Interviewer: The target is a bacterial DUF433 domain-containing protein: MAILDWSQCPAVESVPGRLGGAWVFRNTRMPVSAVFENLEAGASIEEIIEQFDITREQINAVLEFAARSLDPAHATKSSVDAHSV
The starting binder is a nanobody, numbered sequentially along its chain: QVQLVESGGGLVQAGGSLKVSCAASGRASAIKVMAWFRQAPGKEREFVSGINRDGSTNYADSVKGRFTISRDNTKNTVSLQMDSLKPEDTAVYYCAATFGDYLLGDGFPGGFYWGQGTQVTVSS
Where do they meet?

Designer: The target offers a helical surface, including E37, N38, A41, E47 and Q51, bordered by loops bearing L19, R29, P31 and F52. The binder's CDR1 reaches E47 through R27, while CDR3 supplies most other contacts. All structures and outcomes here are model predictions, untested by experiment.

Interviewer: Each candidate is compared with the reference, the best design so far. What does P to G at position 109 do?

Designer: Predicted binding is essentially unchanged, so the reference stays. Either CDR3 residue only grazes the target's L19 and R29. The binder's L104 gains contact with L19, and its D106 a salt bridge to R29, without net benefit.

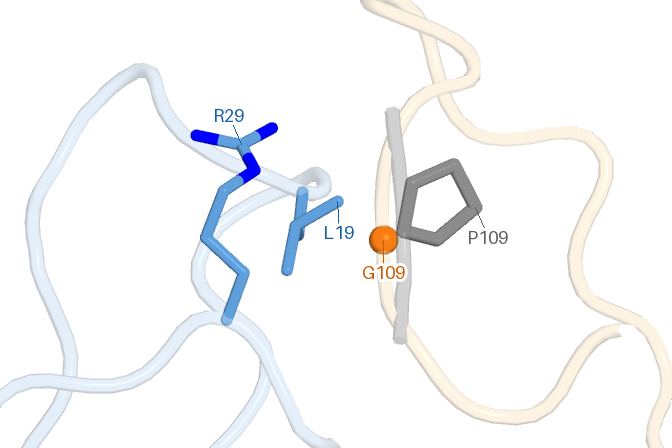
P to G at position 109 near target L19 and R29, with the old side chain gray, the new orange and target residues blue. Each close-up shows one of several predicted models, with close polar atoms joined by dashes; only those that persist from model to model count as bonds in the text.

Interviewer: What about R to S at position 27 with F to W at 112?

Designer: That pair is expected to hurt, and is dropped. The binder's R27 forms a salt bridge with target E47 and hydrogen bonds to the backbone of A41 and G42, while its F112 brushes Q51 and F52. The candidate cannot be placed reliably. Serine probably lacks the reach and charge, though tryptophan may share the blame.

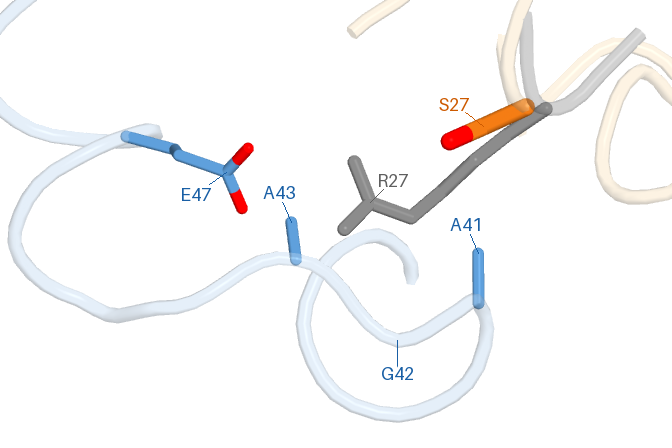
R to S at position 27, overlaid on the earlier pose, with target A41, G42, A43 and E47.

Interviewer: And P to D at position 109?

Designer: Predicted binding is stronger, making this the reference. Aspartate forms a salt bridge with the target's R29, which proline only skims. The binder's F108 settles against L19 and P31, although G110 loses its backbone hydrogen bond to R29. Since glycine here is neutral, the negative charge probably matters more than removing proline.

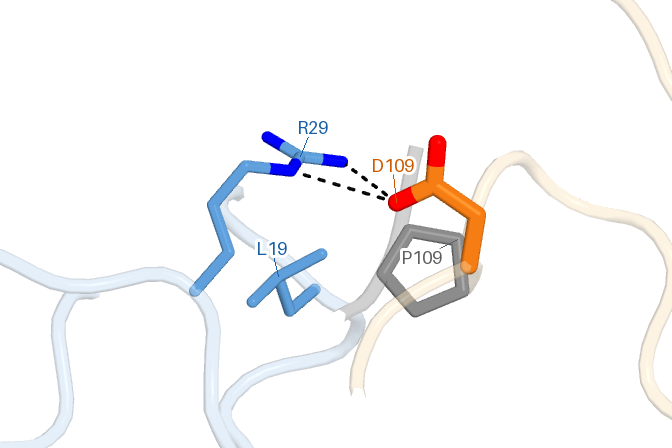
P to D at position 109 beside target L19 and R29.

Interviewer: How about G to P at position 100 and F to I at 108?

Designer: Together they are predicted to be strongly deleterious, and neither stays. In the reference, G100 lies near target E37 and F108 covers L19 and P31; the candidate has no dependable placement. Proline may distort CDR3, or isoleucine may cover less surface.

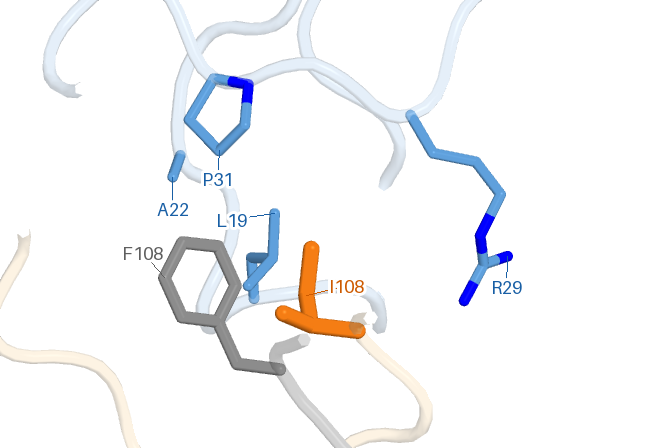
F to I at position 108 with target L19, A22, R29 and P31.

Interviewer: Take F to Y at position 99.

Designer: The swap is predicted to be neutral, so the reference stands. Both rings rest against the target's E37, N38 and A41, and the hydroxyl finds no evident partner.

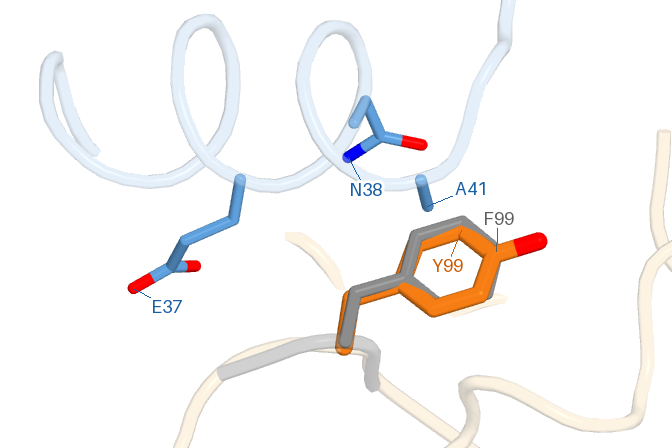
F to Y at position 99 beside target E37, N38 and A41.

Interviewer: What happens with G to Y at position 100?

Designer: The candidate is predicted to bind more weakly and is set aside. Yet tyrosine touches the target's P31, A34 and E37, where glycine hardly reaches E37, and the binder's K32 gains a salt bridge to E37. These contacts don't explain the loss; perhaps the loop needs glycine's flexibility or small size.

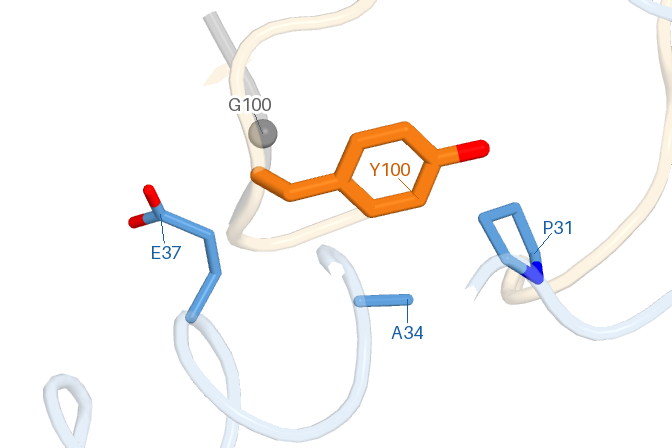
G to Y at position 100 with target P31, A34 and E37.

Interviewer: Consider S to F at position 29, A to S at 30, F to Y at 108 and G to A at 110.

Designer: Predicted binding is weaker, and none is kept. In CDR1, position 29 remains off the target, while S30 sits more snugly against target A41. In CDR3, Y108 retains contact with L19 and P31, and A110 leans more on R29 and P31. Nothing there identifies a culprit.

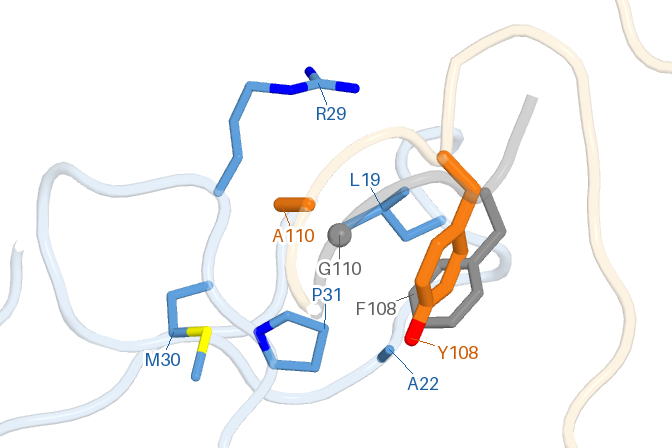
F to Y at position 108 and G to A at 110, with target L19, A22, R29, M30 and P31.

Interviewer: And F to Y at position 99 with Y to H at 102?

Designer: This is expected to help, and becomes the reference. Y99 keeps the same target neighbours and is neutral alone, which points to histidine. The contacts don't say why: Y102 grazes target E37, while H102 makes no lasting contact.

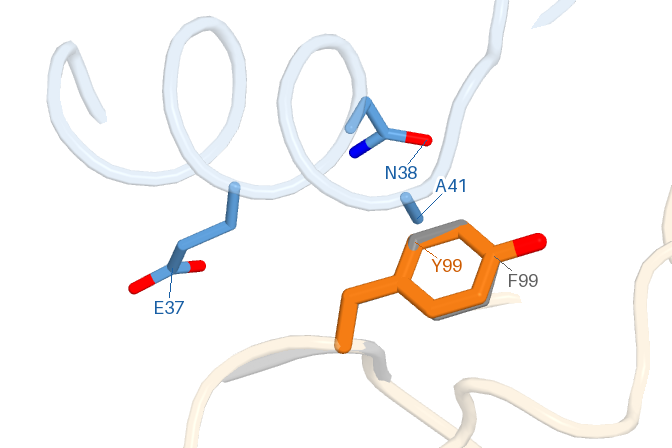
F to Y at position 99 against target E37, N38 and A41.

Interviewer: What about R to A at position 27 and F to L at 108?

Designer: The pair is predicted to be deleterious, so the reference holds. Alanine gives up the salt bridge to target E47 and the hydrogen bond to G42, merely brushing A41. Leucine keeps L19 but loses P31. Either loss could outweigh the new backbone hydrogen bond from the binder's G107 to R29.

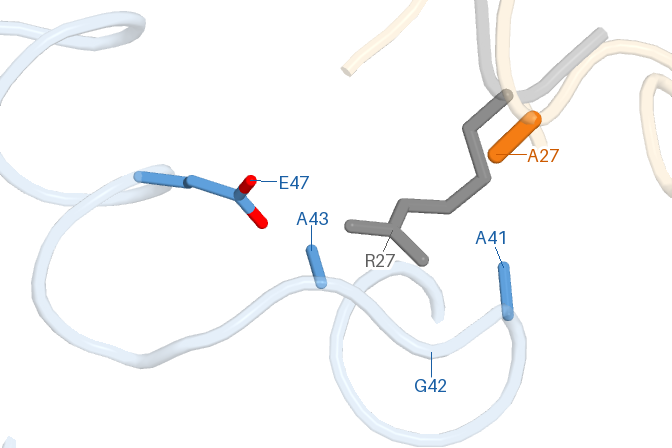
R to A at position 27 with target A41, G42, A43 and E47.

Interviewer: Suppose we take Y to R at position 99 and G to D at 111.

Designer: Predicted binding is far weaker, and both are discarded. No reliable arrangement emerges. Arginine removes the ring lying against target E37, N38 and A41. The binder's G111 sits close to R29, M30, P31, A34 and F52, a largely nonpolar spot where aspartate may be crowded and poorly hydrated.

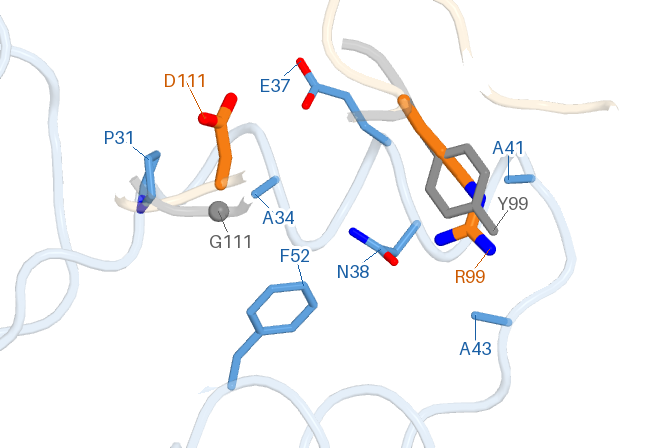
Y to R at position 99 and G to D at 111, overlaid on the earlier pose, with target P31, A34, E37, N38, A41, A43 and F52.

Interviewer: How do G to A at position 110 and F to L at 112 fare?

Designer: The candidate is predicted to bind more tightly and takes over as the reference. Alanine's methyl group turns glancing contact with the target's L19, R29 and P31 into packing. Leucine, like phenylalanine, only skims F52, and also brushes Q51. Neither swap can be credited separately.

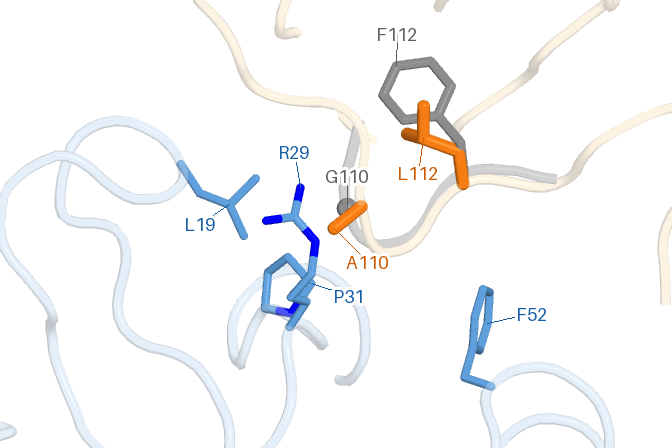
G to A at position 110 and F to L at 112, with target L19, R29, P31 and F52.

Interviewer: And V to I at position 33 with Y to F at 99?

Designer: Predicted binding is about the same, leaving the reference in place. Neither CDR1 residue at 33 engages the target, and either ring at 99 meets E37, N38 and A41.

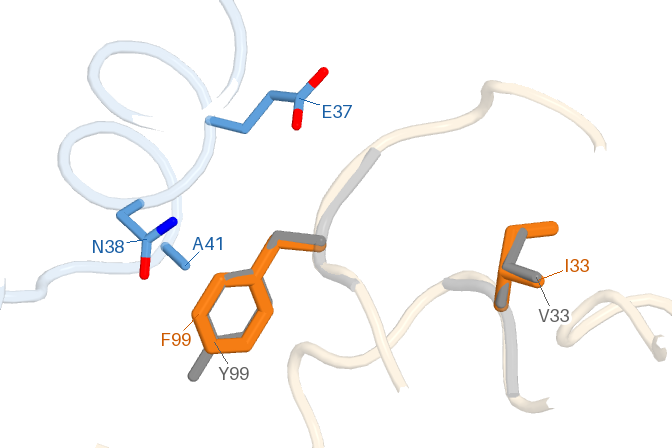
Y to F at position 99 near target E37, N38 and A41, in the candidate also carrying V to I at 33.

Interviewer: What about D to E at position 54, Y to F at 99, L to N at 103 and A to G at 110?

Designer: The combination is predicted to be beneficial and is the new reference. Positions 54, in CDR2, and 103 remain off the target, F99 keeps its neighbours, and G110 loosens contact with L19, R29 and P31. The binder's H102 now lies against target E37 and hydrogen bonds to it. That may explain the gain, though which swap enables it is unclear.

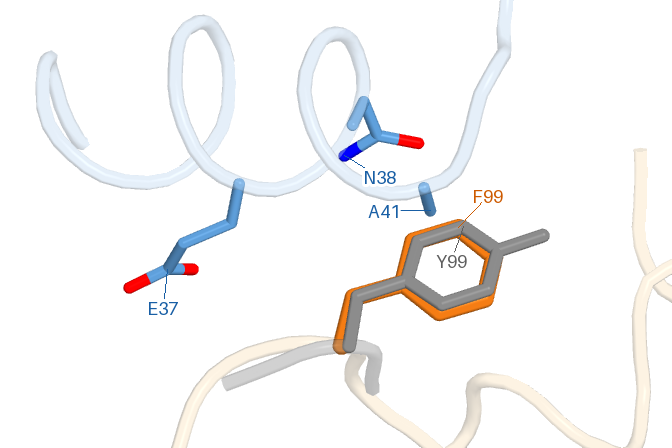
Y to F at position 99 with target E37, N38 and A41.

Interviewer: Consider E to D at position 54, H to Y at 102, D to P at 109 and L to F at 112.

Designer: These are expected to hurt badly, and the reference stays. Y102 moves to target P31, giving up the E37 hydrogen bond, and P109 touches L19 but cannot pair with R29. The binder's F108 leaves L19 and P31, while its backbone and that of G110 bond to R29 again, apparently too little compensation. Positions 54 and 112 change little in contact.

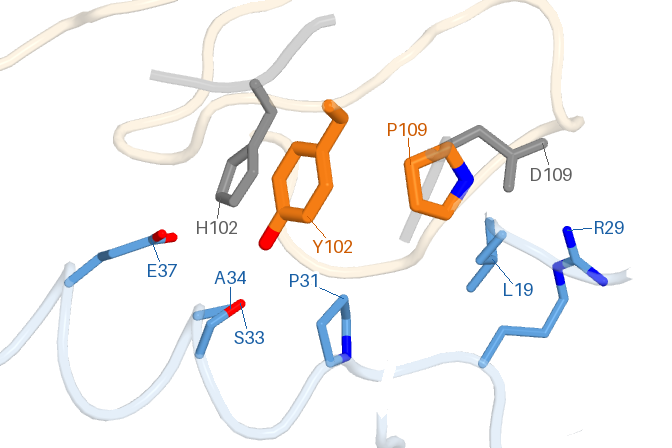
H to Y at position 102 and D to P at 109, with target L19, R29, P31, S33, A34 and E37.

Interviewer: And G to R at position 100 with Y to K at 113?

Designer: The candidate is predicted to bind much more weakly and is dropped. R100 gains a salt bridge to target E37 and a hydrogen bond to S33, but the binder's H102 loses E37. K113 retains Q51 while losing tyrosine's hydrogen bond to N38 and its contact with F52. Those losses seem to dominate, despite new backbone hydrogen bonds from the binder's Q1 and V2 to E47 and Q51.

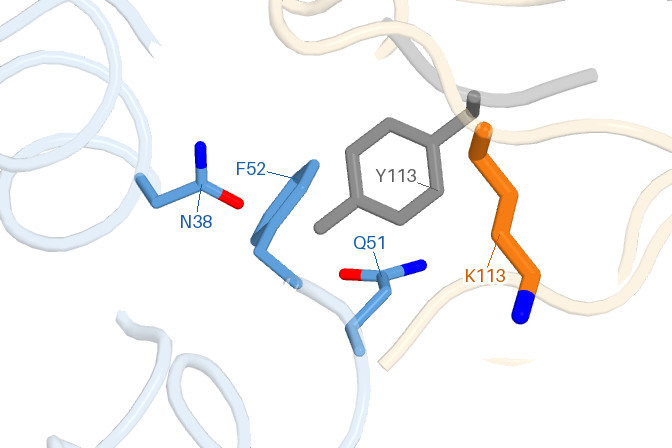
Y to K at position 113 with target N38, Q51 and F52.

Interviewer: What of G to A at position 100, D to E at 106, G to A at 110 and G to D at 111?

Designer: Predicted binding is much weaker, so none carries forward. The original residues all touch the target lightly, D106 at G20, and the candidate's placement is uncertain. A110 is tolerated in an earlier reference, so I suspect positions 100 and 111 more, without being able to separate them.

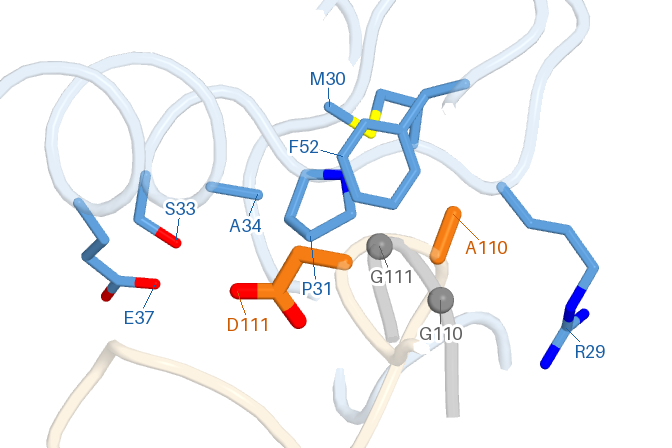
G to D at position 111 and G to A at 110, overlaid on the earlier pose, with target R29, M30, P31, S33, A34, E37 and F52.

Interviewer: Which design comes out best overall?

Designer: The standing reference, which differs from the start by E54, H102, N103, D109 and L112. It has a confidently modelled interface and is predicted to bind far more tightly: QVQLVESGGGLVQAGGSLKVSCAASGRASAIKVMAWFRQAPGKEREFVSGINREGSTNYADSVKGRFTISRDNTKNTVSLQMDSLKPEDTAVYYCAATFGDHNLGDGFDGGLYWGQGTQVTVSS

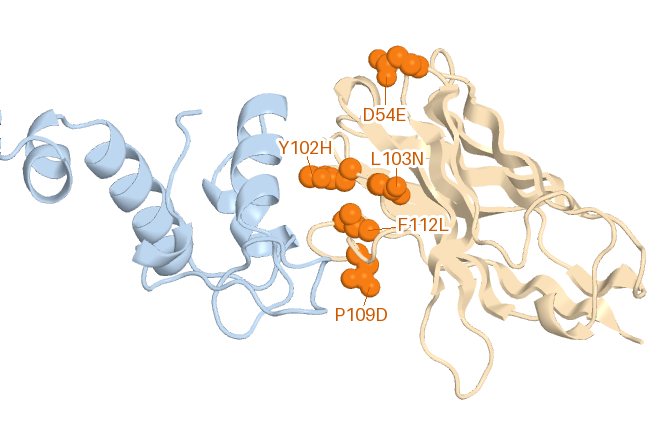
The final complex, target pale blue and binder pale orange, with side chains that differ from the start as orange spheres.

Interviewer: So what does this target want from a binder?

Designer: The predictions favor complementary charges: aspartate at binder position 109 for target R29, and arginine at 27 for E47 and the G42 backbone. They favor histidine at 102 to hydrogen bond with E37. Aromatic rings supply the packing: phenylalanine or tyrosine at 99 over E37, N38 and A41, phenylalanine at 108 over L19, A22 and P31, and tyrosine at 113 against Q51 and F52, bonding to N38. The binder's Q1 and A30 add contact with E47 and A41.

They disfavor replacing glycine at 100 or putting aspartate at 111, and also shortening R27 or removing those rings, although only tyrosine at 100 is judged alone. Added contacts do not by themselves mean stronger predicted binding.